Design review: an 88-residue minibinder against a clostridial universal stress protein

The most distinctive residue of this site is an arginine near the end of the target's last helix. It offers a binder two things at once: a positive side chain, and a stretch of backbone open to hydrogen bonding. Just beyond it, a short loop leads into a largely nonpolar strand. The target is a universal stress protein from Clostridia, and the sequence used may be one domain of it. Both the structures and the binding outcomes described here are computed predictions; nothing was measured in a laboratory.

Target sequence: MYRKIMVAYDGSPYSNKALSVGMELARCCGCELHAVAVVNLPDYAGTVAEVDDMVTRAREFYEKKLGDAVSRAAGKNVKLTTHLIFGHVGETIVRFARENNFDLIVVGTHGWSAIQKLVMGSVSSYVIRHAACDVLVAKGRED
Starting binder sequence: MTEEERRAIEERAAAIMREVLRELGFDPARFEVGADAEPLDPDGRSYRLRVALRSRDGTISIYLQSDGPPLRAKARRFLRENEPVLRR

That arginine is R129 of the target, and the strand beyond it runs from D134 to A138. In the starting model, the binder's third strand (I60 to Q65) lined up beside the target strand, with backbone hydrogen bonds from T59 to K139, S61 to V137 and Y63 to V135. R48 and R50, on the binder's second strand, reached the backbone of R129, and E38 on its first strand formed a salt bridge with that residue's side chain. The binder's second helix covered a different patch, made of M1, Y2, E24, L25 and C28 of the target. This design was the first incumbent, and each variant below was compared with the incumbent of its moment.

The first variant was R48Q + R77E. R48, on the binder's second strand, used its side chain to hydrogen-bond to the backbone of target R129, while R77, on the second helix, had no lasting contact with the target. For this binder, R48Q + R77E was predicted to hinder binding, and the incumbent stayed as it was. Q48 no longer held any stable contact, and E77 only grazed target M1. Glutamine is shorter than arginine and uncharged, which may be why the bond to R129 was lost, but the two changes were not separated.

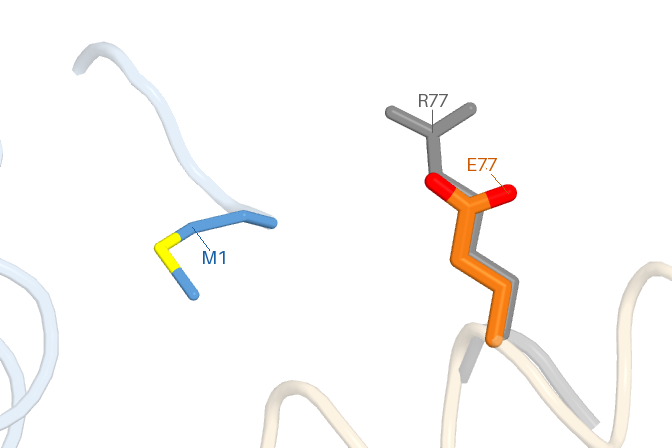
Close-up of the R77E change beside target M1, with the old side chain in gray, the new one in orange and the target residue in blue. These views use one predicted model apiece and draw its polar contacts as dashes; the text follows the consensus of the predictions, so the two can differ.

Next came I60E + N82L, again on the starting design. I60, on the third strand, lay against target L136. N82, on the second helix, touched target Y2 and hydrogen-bonded to it. Affinity for the target after I60E + N82L was predicted to be greatly reduced, so neither change was kept. E60 made only glancing contact with L136, V137 and K139. L82 rested on Y2 and L25, and the binder's V85 gained contact with V21, but T59 lost its backbone bond to K139, Y63 its contact with V135, and Q65 its bond to the backbone of I128. A charged side chain is a poor match for nonpolar L136, which may have contributed, though the pair cannot be untangled.

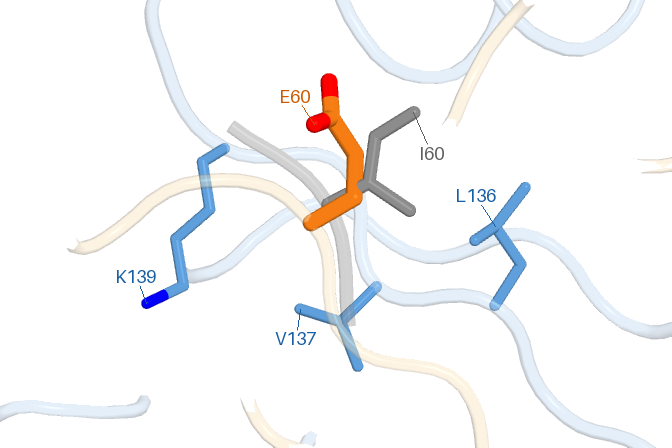
Close-up of the I60E change, with target residues L136, V137 and K139.

The variant R88K changed the binder's last residue, in the loop after the second helix. R88 lay against target E24 and formed a salt bridge with it, with the like charge of target K17 nearby. Binding strength for the R88K variant was predicted to be about level with the incumbent's, and the change was not carried forward. K88 showed no stable contact in the model. That the outcome held anyway suggests the salt bridge at this end of the binder was adding little.

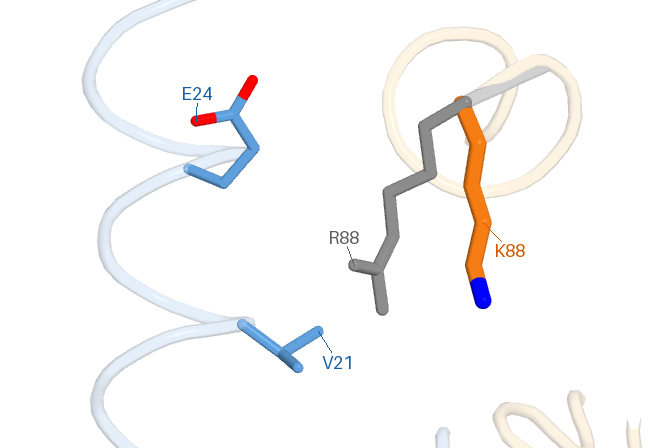
Close-up of the R88K change, with target residues V21 and E24.

V85R + R88K repeated that lysine and added a change one helix turn or so from it. V85, on the second helix, sat against target L25, and R88 had the same contacts with E24 as before. For V85R + R88K, the model expected binding to fall sharply, and the incumbent was retained. The model could not place this variant reliably, so its contacts cannot be read. Since R88K alone had been roughly neutral, V85R is the likelier source of the loss, perhaps because a long charged side chain replaced a small nonpolar one facing leucine.

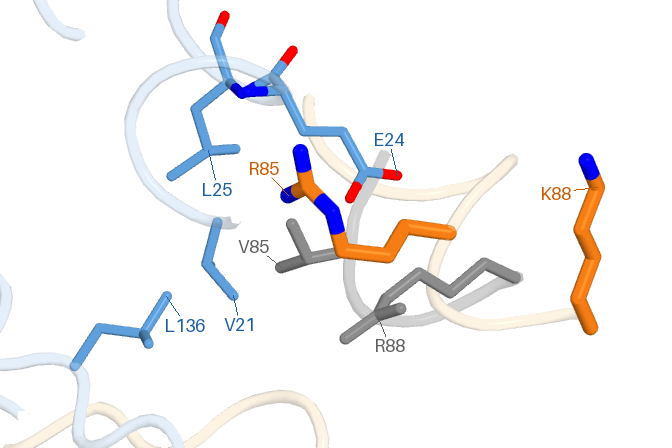
Close-up of the V85R + R88K changes, with the variant laid onto the earlier design's pose and target residues V21, E24, L25 and L136 shown.

S61F changed the middle of the third strand. S61 contributed a backbone-to-backbone hydrogen bond with target V137. Relative to the incumbent, S61F was predicted to make the interaction with the target much weaker, and it was dropped. Again there was no dependable placement from which to read new contacts. Phenylalanine is far larger than serine, so crowding beside the target strand is a reasonable guess.

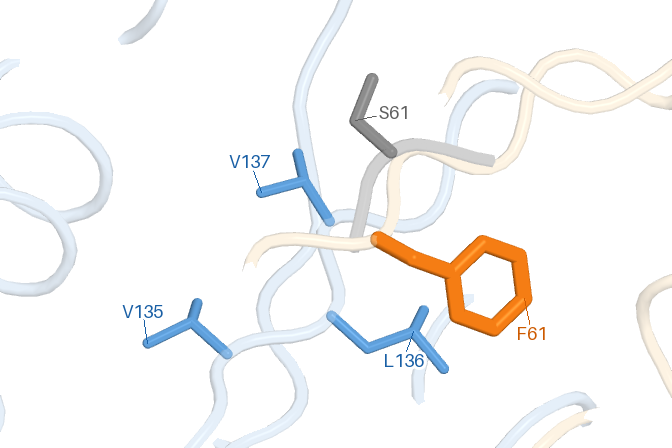
Close-up of the S61F change, with target residues V135, L136 and V137.

R50A altered the second strand, where R50 lay against target I128 and hydrogen-bonded through its side chain to the backbone of R129. For this binder, R50A was predicted to hinder binding strongly, and R50 stayed. The variant's position on the target was too uncertain to list contacts. Alanine's side chain is short and nonpolar and cannot form that hydrogen bond, which probably accounts for at least part of the drop.

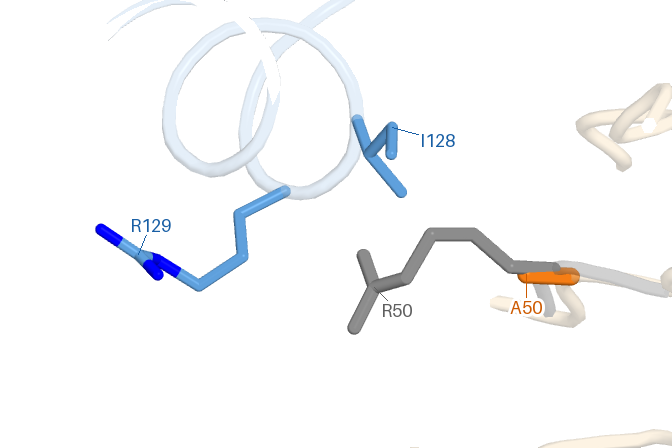
Close-up of the R50A change, with target residues I128 and R129.

Y63F + Q65F changed two residues at the far end of the third strand. Y63 touched target I128, V135 and V137 and shared a backbone hydrogen bond with V135. Q65 hydrogen-bonded through its side chain to the backbone of I128 and through its own backbone to D134, and it also lay against A131's neighbors A132 and C133. Affinity for the target after Y63F + Q65F was predicted to be far lower, and both original residues were kept. No trustworthy pose emerged. Phenylalanine at 65 cannot supply the glutamine side chain's hydrogen bond, a plausible cost, but the variant does not show how much each change mattered.

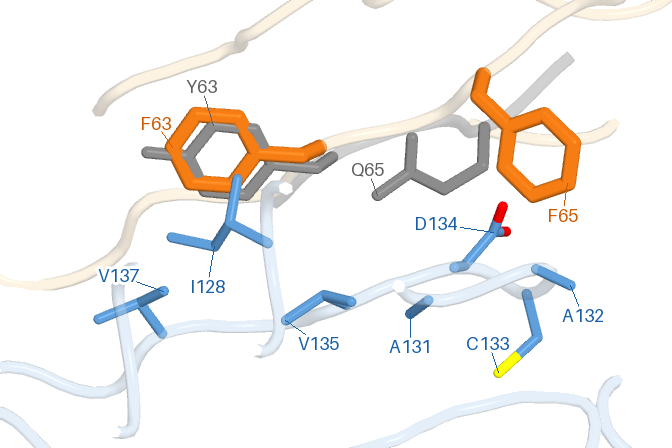
Close-up of the Y63F + Q65F changes, with target residues I128, A131, A132, C133, D134, V135 and V137.

P84V turned to the second helix, where P84 rested on target L25 and C28. Binding strength for the P84V variant was predicted to be higher than the incumbent's, so P84V was carried forward and this design became the new incumbent. V84 kept the contacts with L25 and C28 and added one with E24. Valine is nonpolar, as proline is, so it still suits L25, and the slightly wider contact may have helped.

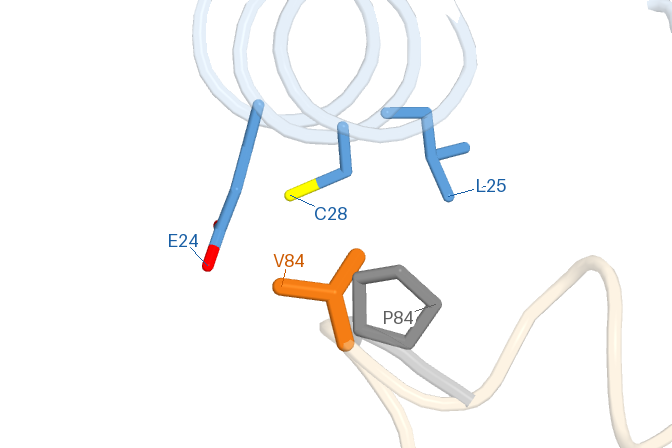
Close-up of the P84V change, with target residues E24, L25 and C28.

With valine now at 84, E81Y changed a residue earlier on the same helix. E81 touched target M1 and Y2 and hydrogen-bonded through its side chain to their backbone. For E81Y, the model expected binding to rise, and the change joined P84V in a new incumbent. Y81 still rested on M1 and Y2. An aromatic ring offers methionine and tyrosine more nonpolar surface than a carboxylate does, which is a likely reason for the gain.

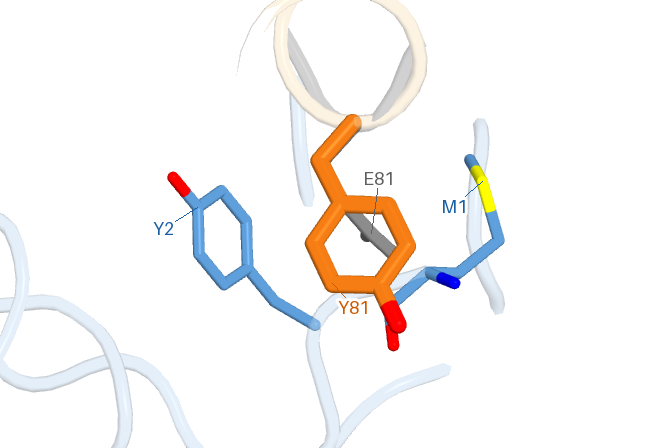
Close-up of the E81Y change, with target residues M1 and Y2.

I60L + I62V made two conservative changes on the third strand. By this stage I60 only brushed target L136, V137, A138 and K139, while I62 sat firmly against L136. Relative to the incumbent, I60L + I62V was predicted to make the interaction with the target stronger, and both changes were carried forward with P84V and E81Y. L60 still made only light contact, now with V137 and K139, and V62 remained against L136. These contacts do not explain the improvement, and the two changes were not tested apart.

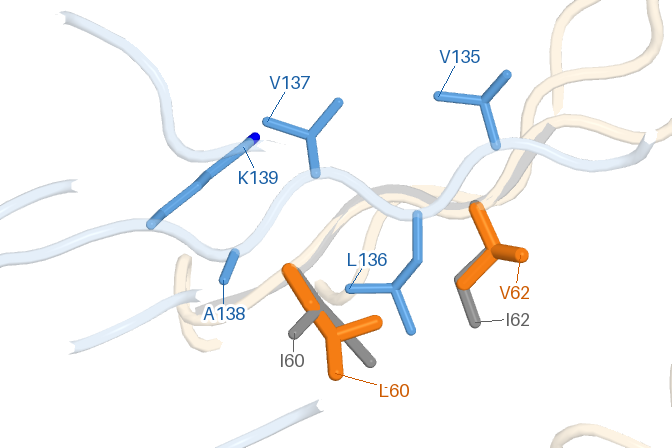
Close-up of the I60L + I62V changes, with target residues V135, L136, V137, A138 and K139.

R48Y returned to the second strand, where R48 still hydrogen-bonded to the backbone of target R129. For this binder, R48Y was predicted to be strongly detrimental, and arginine was kept. Y48 rested on target G87 instead, and the whole binder shifted on the target. Tyrosine lacks arginine's positive charge and long flexible chain, so, like glutamine in the earlier pair, it may be a poor substitute for reaching R129.

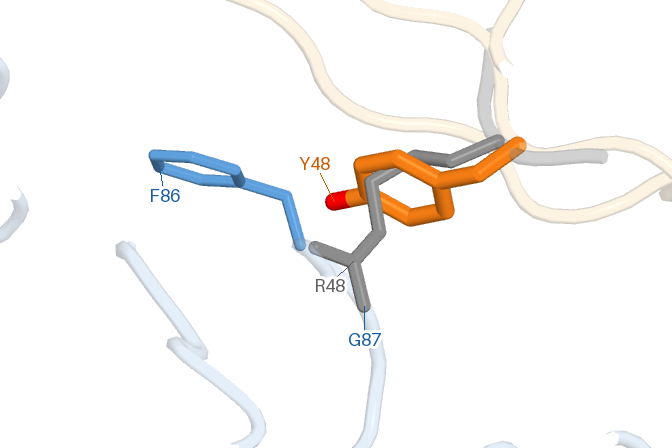
Close-up of the R48Y change, with the old binder laid onto the new pose and target residues F86 and G87 shown.

G58Q changed the loop leading into the third strand, where G58 came only lightly into contact with target K139. Affinity for the target after G58Q was predicted to be severely reduced, and the incumbent was unchanged. The model offered no reliable arrangement for the variant. Glycine has no side chain, so the added bulk of glutamine may not have been accommodated here.

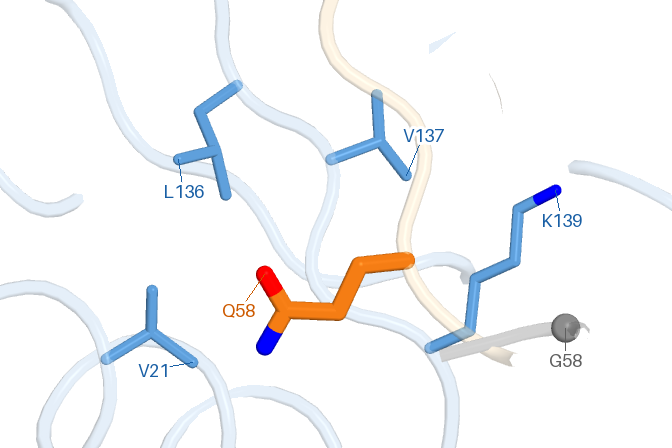
Close-up of the G58Q change, with the variant laid onto the earlier design's pose and target residues V21, L136, V137 and K139 shown.

E38Y altered the first strand. The salt bridge from E38 to target R129 seen in the starting model had faded to a light touch in the incumbent. Binding strength for the E38Y variant was predicted to be about level with the incumbent's, and E38 was retained. Y38 had no lasting contact, and the binder's R50 no longer lay against R129. The small effect suggests that the glutamate's charge contributed little by this point.

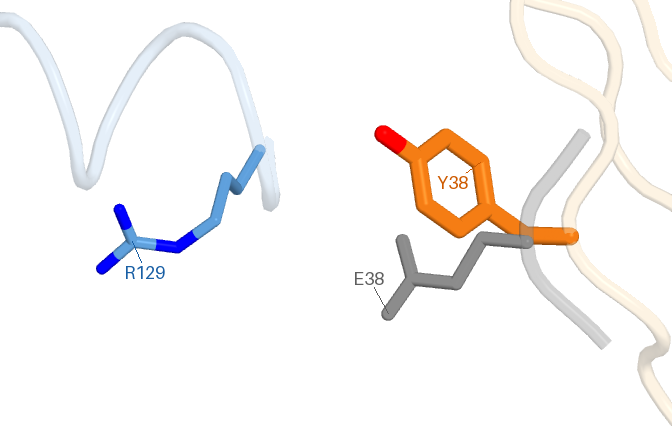
Close-up of the E38Y change, with target residue R129.

F78D changed an aromatic residue on the second helix that lay against target D134. For F78D, the model expected binding to fall steeply, and the phenylalanine stayed. The predicted position was too unsure to interpret contact by contact. Aspartate is small and charged, so the loss of a large nonpolar ring is a likely cause.

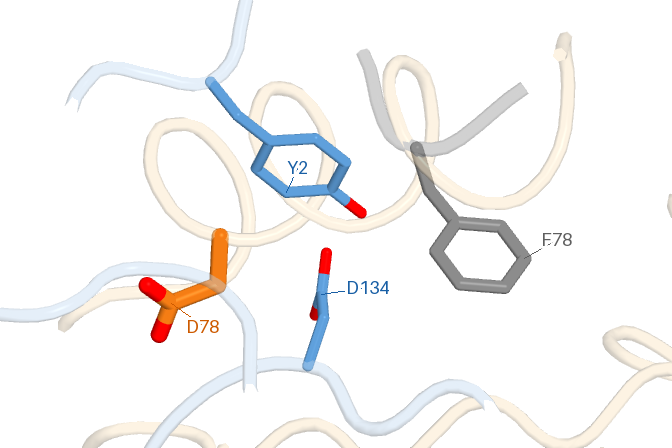
Close-up of the F78D change, with the variant laid onto the earlier design's pose and target residues Y2 and D134 shown.

F78R tried the opposite charge at that same position, where F78 still rested on target D134. Relative to the incumbent, F78R was predicted to make the interaction with the target much weaker, and it too was set aside. Once more the model did not settle on a pose. Arginine's charge is opposite to that of D134, yet it did not rescue the design, so the missing aromatic ring fits both results better than charge does.

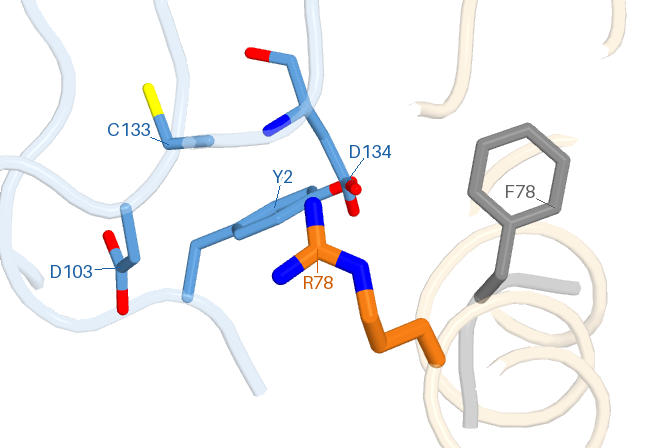
Close-up of the F78R change, with the variant laid onto the earlier design's pose and target residues Y2, D103, C133 and D134 shown.

G68S changed a loop residue just after the third strand, and G68 had no stable contact with the target. For this binder, G68S was predicted to hinder binding severely, and the glycine was kept. S68 did not touch the target either. Elsewhere, L60 settled against L136, while S61 lost a hydrogen bond to K139. Those shifts do not account for so large a drop.

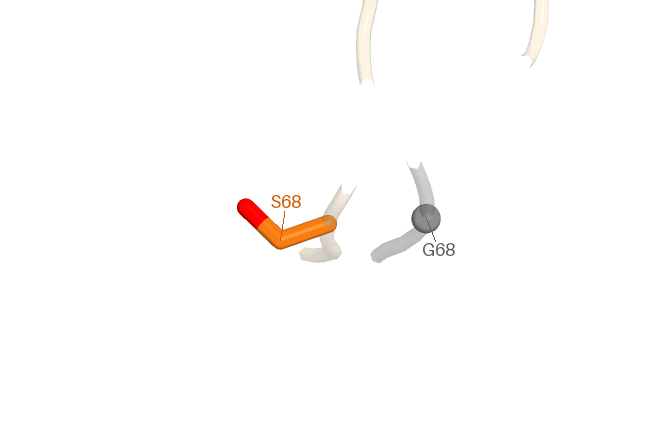
Close-up of the G68S change, which has no target residue close enough to be drawn.

R88K was then tried again, this time on the improved incumbent, where R88 lay against target E24 and formed a salt bridge with it. Affinity for the target after R88K was predicted to be essentially unchanged, and arginine was retained. K88 kept the salt bridge but not the broader contact. Both residues carry a positive charge, which may be all this position needs.

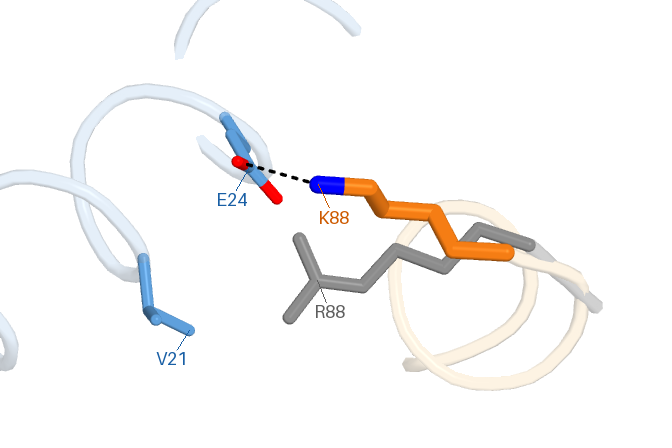
Close-up of the R88K change on the later incumbent, with target residues V21 and E24.

The overall best design was therefore the one reached with I60L + I62V, carrying I60L, I62V, E81Y and P84V. It was predicted to bind far better than the starting design, and the model placed its interface with confidence.

Final binder sequence: MTEEERRAIEERAAAIMREVLRELGFDPARFEVGADAEPLDPDGRSYRLRVALRSRDGTLSVYLQSDGPPLRAKARRFLRYNEVVLRR

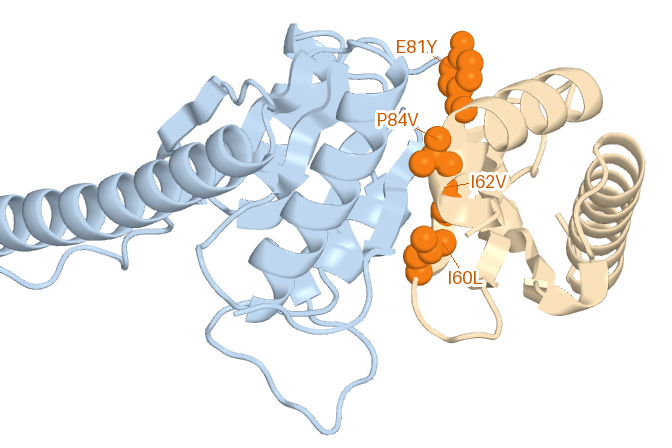
The whole final complex, with the target in pale blue, the binder in pale orange and the side chains that differ from the start as orange spheres.

Taken together, the predictions favor a binder that keeps its third strand beside the target's D134 to A138 strand. Position 62 wants a modest nonpolar side chain against L136. Position 60 took leucine well alongside I62V, while glutamate there fared badly alongside N82L, so both readings carry some doubt. Position 61 is best kept small, and the glycines at 58 and 68 are best left alone, though the reason at 68 is unclear. Y63 and Q65 are worth keeping as a pair, since only their joint replacement was tested.

Around R129, the predictions favor arginine at both 48 and 50, where it can hydrogen-bond to the target's backbone; no substitute tried at either position held up. Position 38 appears tolerant. On the second helix, position 78 calls for an aromatic side chain, and charge of either sign should be avoided. An aromatic at 81 suits M1 and Y2, and valine at 84 suits the patch around L25 and C28. Position 85 probably needs to stay small and nonpolar, and 88 accepts either arginine or lysine near E24. The main things to avoid are charge facing the target's nonpolar surfaces, bulk where the binder's strand and loops run close to the target, and the loss of the arginines that reach the backbone near R129.